A lysine on one of the target's helices marked the binding site, offering its positive charge among arginines and tyrosines. The target was a bacterial DUF1653 domain-containing protein, and the binder was a nanobody (VHH). All structures and binding outcomes described here were computed, and none was measured in a laboratory.

Target sequence: MENRIFHPGDIVRHFKRERLTEGEKRTNRYLYQIVGPAVHSETREPLMVYQALYGDFGLYVRPYAMFCSEVDHKKYPDVKQKYRFEKV

Starting binder sequence: EVQLVESGGRLVRTGGSLRLSCAASGSTFRIHEMGWFRQAPGKEREVVALIMIRSGVTWHADFVKGRFTISRDNAKNTVYLQMNSLKPEDTAVYYCAADTYNDEDDYWGQGTQVTVSS

Co-folded model of the target and the binder:
């Protein structure tokens, strides 16, 4: 679906943003900007690169499939968001 | 697994000072952020202060306006909350919390009671 295609510059929210307190929701906590897909040069694993819009604005990378995966609702039964990361 | 142990909560007078400690143990390399939260009776839990473990970047809630300072000791995997100019409104159970890089788990301590008398 178009909502599951990520382009550089897209803003996404991590599912833990749903669990933030009122004070935290006034910040960019658990918001990220997509840098883009990448490939691990040694293992050839597909990866997604993204940057936190809060804290120290760190760059992060994780397996592309995990980035696109659904929330484990058994572990997080209070979370309504379907996917680990969703476009804002 | 990560374990968090808070200490330092006690009864203090209005205007007093107190330092809370939170020692982290276990797989501490997984921790990217730690923080202090508080919950007073009948109120929702609220964030007090946060610290990014590797960079040392901190954030403090507006309601503590220079009165509270979060810090860490890199060598001891311990974060602190220095609380100055305490008010009765600061009375709450204070919780230490940790978040990991890959969002697998949220870790919380048992809480430490801070009571500020008039």

Residues were numbered sequentially along each chain, not by an antibody scheme. That lysine, target K16, initially formed salt bridges with D99 and D106 in the binder's acidic CDR3 loop. In CDR1, binder E33 paired with target R29, while M52, S55 and V57 of the binder's CDR2 gathered around target D56.

The first mutant carried D99E, at a binder aspartate that paired with target K16 and hydrogen-bonded to target Y30. The predicted grip tightened, and this became the best design so far. E99 kept both interactions and also packed against Y30, although binder M52 lost contact with target G55. The extra methylene probably added contact with the ring while preserving the charge pair.

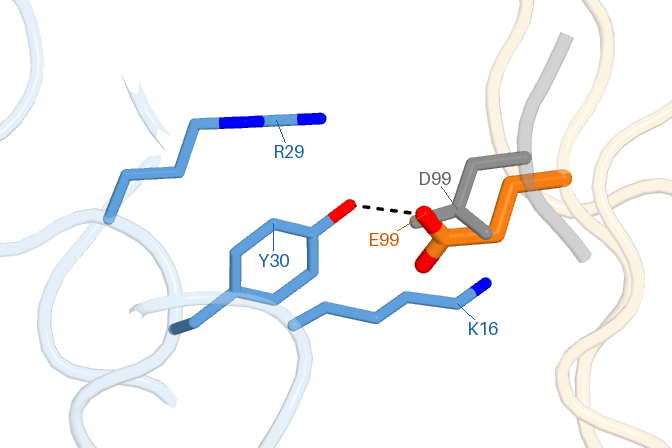
D99E is shown with target K16, R29 and Y30, with the old side chain gray, the new one orange and target residues blue. Each close-up shows one of several predicted models, with close polar atoms joined by dashes; a bond that most other predictions lack is treated as absent in the text.

E33D, Y101V and D106Q together altered binder residues that had paired with target R29, rested against target Y60 and paired with target K16, respectively. The combination was predicted to be strongly unfavorable for binding. No reliable pose emerged, and the loss could not be assigned to any one replacement.

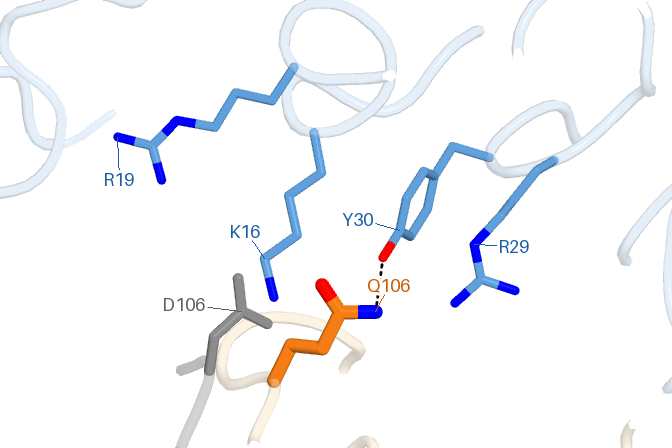
D106Q is shown with target K16, R19, R29 and Y30.

The next mutant combined E99M, D103Y and E104R. In the best design so far, binder E99 engaged target K16 and Y30, binder D103 had no persistent partner, and binder E104 contacted target Y76 and R84. The computed verdict was highly detrimental. The binder could not be placed with confidence, plausibly because removing three acids and adding an arginine suited the basic site poorly.

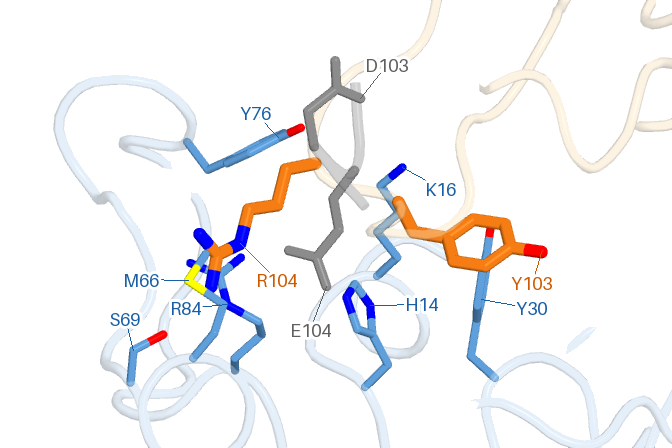
D103Y and E104R are overlaid on the earlier pose, near target H14, K16, Y76 and R84.

The binder was then altered by S55K, at a CDR2 serine that hydrogen-bonded to target D56 and lay against it. Its predicted hold loosened sharply. No dependable pose was obtained. Lysine could in principle pair with aspartate, but it may have been too long for this position.

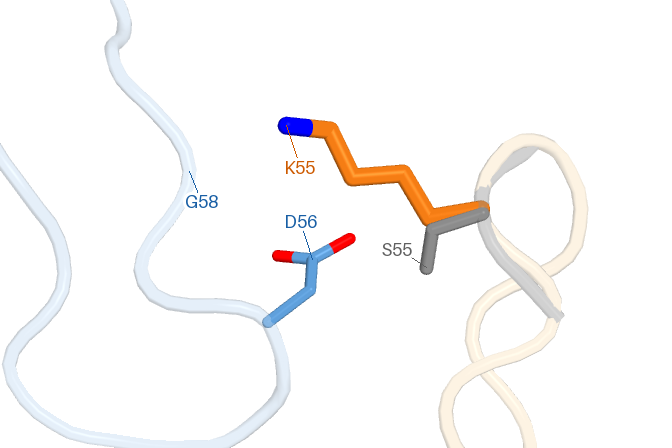
S55K is overlaid on the earlier pose, near target D56 and G58.

E104W replaced a binder glutamate that formed a salt bridge with target R84 and a backbone hydrogen bond with target Y76. It was predicted to be roughly neutral and was not retained. The tryptophan instead lay against target H14, K16, Y30, Y32 and Y60, with hydrogen bonds to K16 and Y32. These new contacts may have offset the lost charge pair.

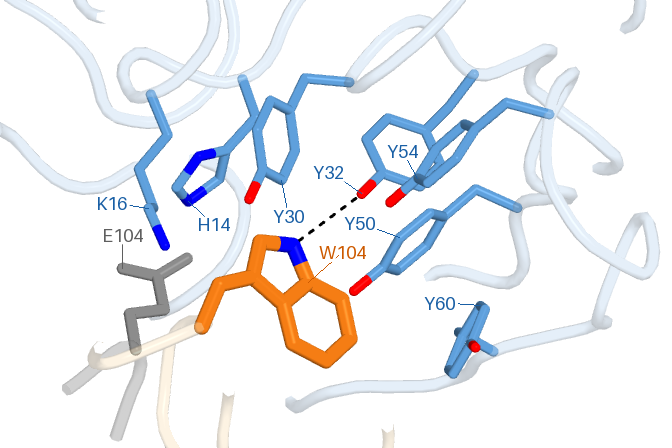
E104W is shown with target H14, K16, Y30, Y32 and Y60.

E99D, D103Q and E104D were introduced together, shortening the binder acids that faced target K16 and R84 and replacing the unengaged binder D103. The computation judged the mutant beneficial, and it became the best design so far. Q103 settled against target H14, Y32 and Y50, with a hydrogen bond to Y50 and a backbone hydrogen bond with target K16. D104 bridged target R62 and R84 and hydrogen-bonded to target H14. These gains apparently outweighed the loss of position 99's packing with target Y30 and of binder D106's salt bridge, although the individual effects were not separated.

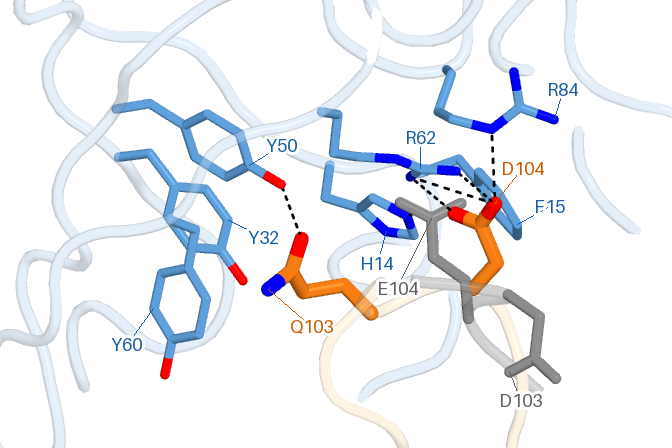
D103Q and E104D are shown near target H14, Y32, Y50, R62 and R84, with the old binder overlaid on the new pose.

On this background, Q103Y exchanged the binder glutamine beside target H14, Y32 and Y50 for an aromatic residue. The modelled grip became much weaker. The tyrosine hydrogen-bonded to target Y32 but no longer contacted Y50, and neighboring binder D104 lost its bonds to target H14 and R62. The bulky ring probably disturbed the fit of both residues.

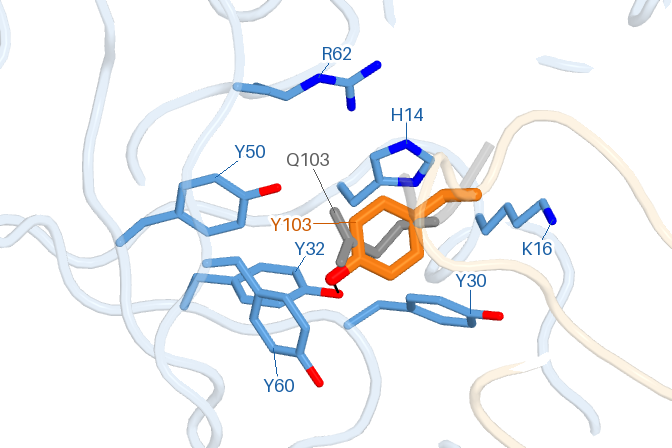
Q103Y is shown with target H14, Y32, Y50 and R62.

D99E was next applied to the revised loop, where binder D99 again engaged target K16 and Y30. It was predicted to be strongly favorable and was carried forward with Q103 and D104. E99 packed against Y30 once more, binder D106 regained target K16, and binder H32 and N102 packed against target Y60 and R62, respectively. Some framework contacts were lost, but the longer acid seemed to seat CDR3 better.

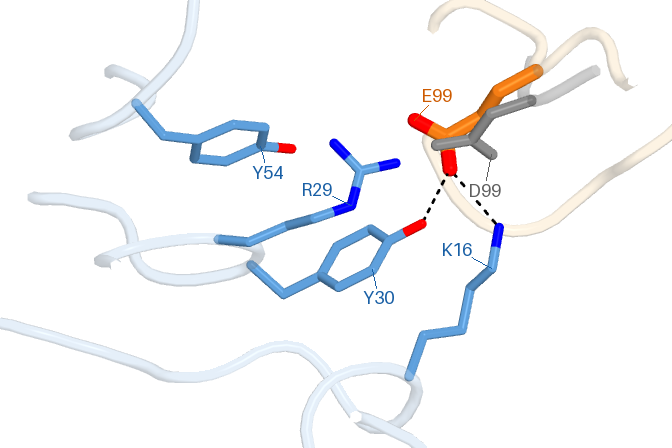
D99E is shown with target K16, R29, Y30 and Y54.

N102M changed a binder asparagine that lay against target R62 and shared a backbone hydrogen bond with it. The prediction was markedly detrimental. Methionine kept the backbone bond but lost the packing, and binder L50 lost contact with target R29. A compact polar side chain may have fitted better beside R62.

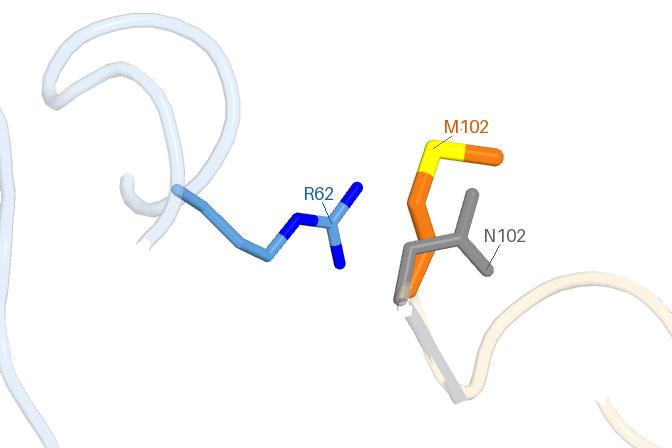
N102M is shown with target R62.

The binder was altered by D106Y, which removed one of its acids paired with target K16. Its hold was expected to be far looser. The resulting pose was uncertain, so the loss of charge complementarity and the added bulk remained only possible explanations.

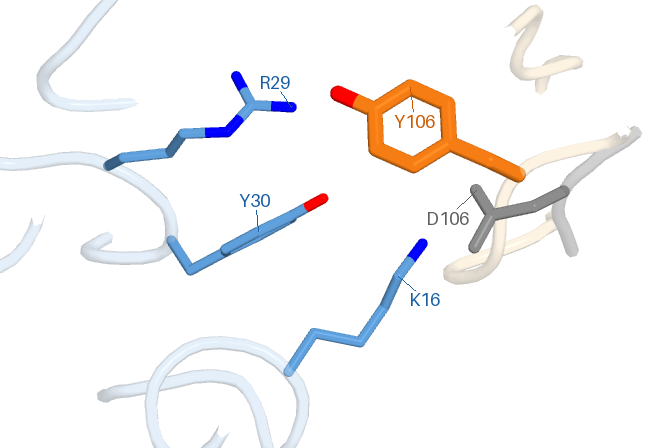
D106Y is overlaid on the earlier pose, near target K16, R29 and Y30.

Q103N shortened the binder glutamine that touched target Y32 and hydrogen-bonded to target Y50. The replacement was computed to be very unfavorable. Asparagine kept the backbone bond with target K16 and hydrogen-bonded to Y32, but did not reach Y50. Tyrosine had lost the same contact, which suggested that glutamine had the length and shape to make it.

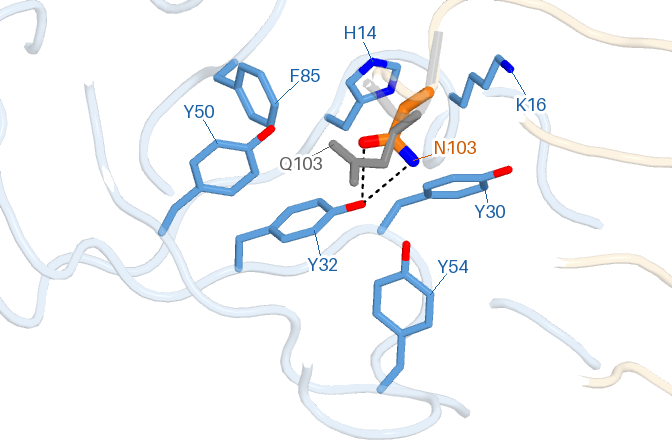
Q103N is shown with target H14, K16, Y32 and Y50.

M52R placed a positive charge in CDR2, where the binder methionine had rested against target D56. The modelled effect was severely detrimental. No trustworthy pose was available to explain it. As at binder position 55, a nearby target acid was not enough to make a long basic side chain suitable.

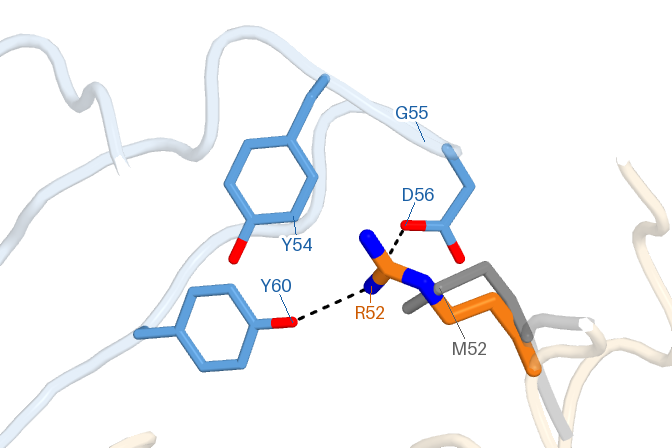
M52R is shown with target Y54, G55, D56 and Y60.

L50E, M52H and N102R jointly changed binder residues that lay against target R29, D56 and R62, respectively. The predicted grip slackened greatly. The binder adopted a different pose, with E50 paired to target K16 and R19, H52 against target Y60, and R102 paired to target E45. The new salt bridges apparently did not compensate for leaving the earlier arrangement.

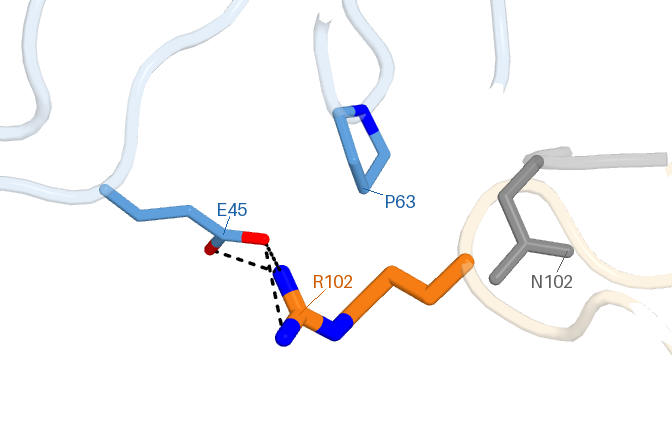
N102R is shown near target E45 and P63, with the old binder overlaid on the new pose.

E33Y replaced the CDR1 glutamate that formed a salt bridge with target R29. It was predicted to be highly unfavorable. The tyrosine only grazed target Y54 and G55, and binder S55 and V57 lost their contacts with target D56. The cost probably reflected both the missing charge pair and the disturbance to CDR2.

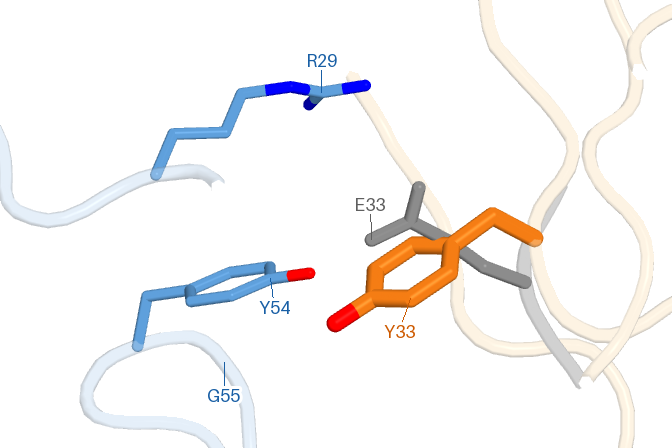
E33Y is shown with target R29, Y54 and G55.

N102Q lengthened the binder asparagine beside target R62 while preserving its amide. The computed verdict was strongly detrimental. The backbone hydrogen bond survived, but packing with R62 disappeared, as did that between binder Q103 and target Y50. Together with the methionine result, this suggested that polarity alone was insufficient and that length mattered.

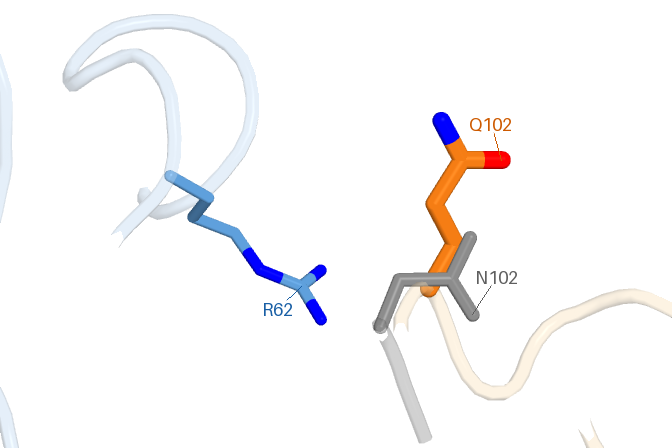
N102Q is shown with target R62.

The binder was next altered by E33D alone, shortening the acid paired with target R29. Its modelled hold weakened substantially. Aspartate still formed the salt bridge, so the local contact did not explain the result. Binder Y101 and N102 lost their packing with target Y60 and R62, perhaps because the binder shifted to keep the shorter acid within reach.

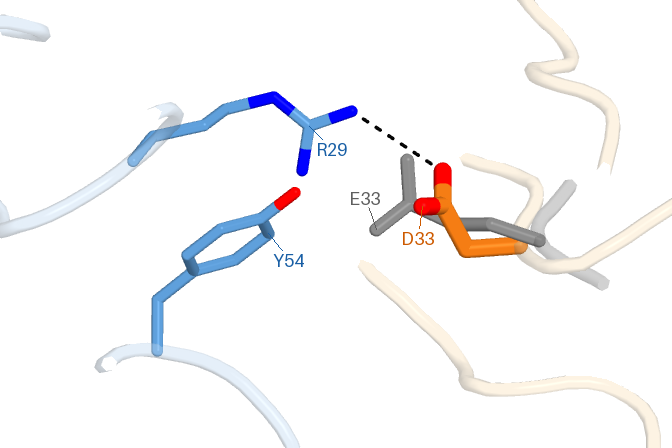
E33D is shown with target R29 and Y54.

D104S removed the binder carboxylate that bridged target R62 and R84 and hydrogen-bonded to target H14. It was expected to be very unfavorable for binding. Serine made a hydrogen bond to R84 and backbone bonds with target K16 and Y76, but both salt bridges were gone. A neutral hydroxyl was probably a poor substitute between two arginines.

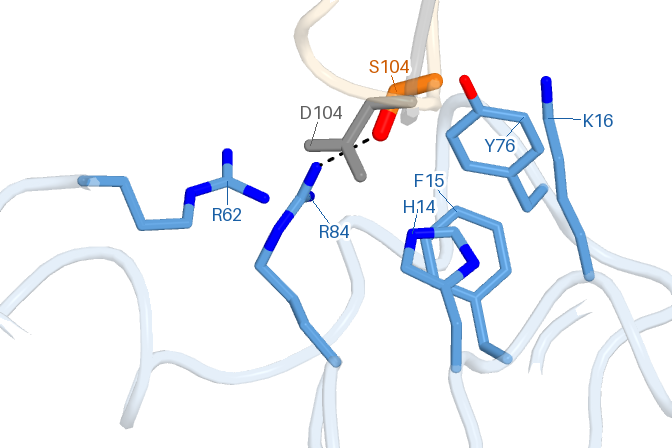
D104S is shown with target H14, K16, R62, Y76 and R84.

S55T added a methyl group to the binder serine that touched and hydrogen-bonded to target D56. The prediction rated it essentially inconsequential, and serine was kept. Threonine made the same contacts, consistent with a position that accepted either small hydroxyl-bearing side chain.

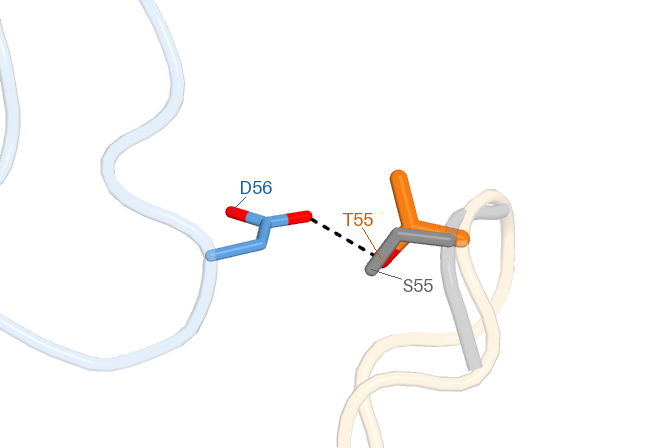
S55T is shown with target D56.

E33Y, M52K and D104Q together altered the binder's partners for target R29, target D56, and target R62 and R84, respectively. The predicted grip was far weaker. No pose could be assigned reliably. E33Y had been damaging alone, and the further shift toward positive charge may have added to the loss.

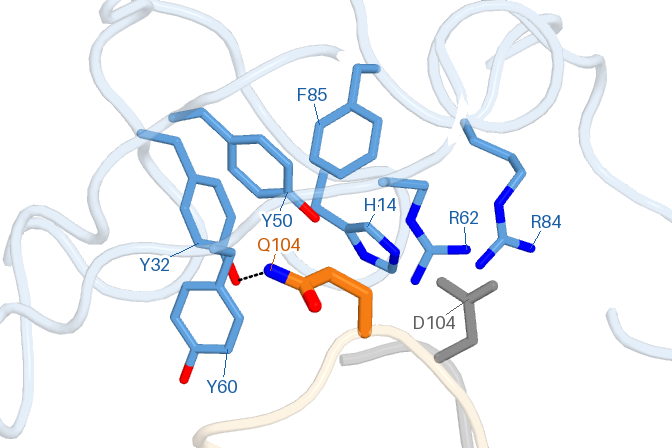
D104Q is shown with target H14, Y50, R62 and R84.

The best design overall carried D99E, D103Q and E104D relative to the starting binder. It was predicted to bind far better than the start, and its interface was modelled with confidence.

Final binder sequence: EVQLVESGGRLVRTGGSLRLSCAASGSTFRIHEMGWFRQAPGKEREVVALIMIRSGVTWHADFVKGRFTISRDNAKNTVYLQMNSLKPEDTAVYYCAAETYNQDDDYWGQGTQVTVSS

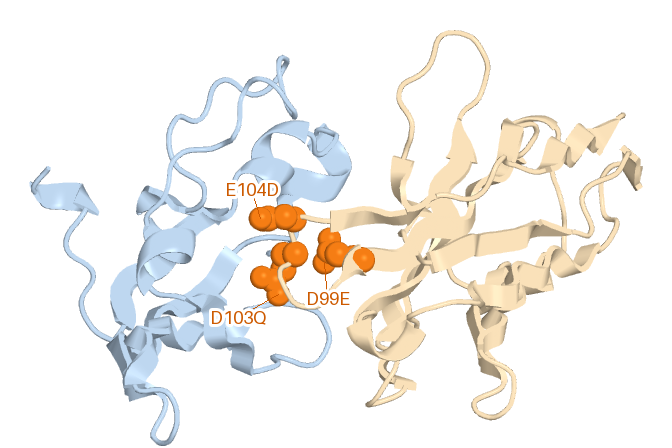
The whole final complex is shown with the target pale blue, the binder pale orange and the side chains that differ from the start as orange spheres.

Taken together, the predictions favored an acidic CDR3 matched to the target's basic residues: glutamate at binder position 99 for target K16 and Y30, aspartate at 104 between target R62 and R84, and aspartate at 106 as a second partner for K16. They also favored amides of particular lengths, with asparagine at binder position 102 against target R62 and glutamine at 103 reaching target Y50. Outside CDR3, they preferred glutamate at binder position 33 for target R29, with methionine at 52 and serine or threonine at 55 beside target D56. Binder H32 and Y101 contacted target Y60, and binder D105 paired with target K75, but none of these was varied alone.

The predictions disfavored neutralizing binder positions 33 and 106 with tyrosine, placing long basic side chains beside target D56, and changing the size of either amide. Losing the acid at binder position 104 was tolerated only with tryptophan, which found other contacts in an earlier version of the loop. Reach appeared to matter alongside charge, since a single methylene at binder position 33, 99, 102 or 103 was enough to change predicted binding greatly.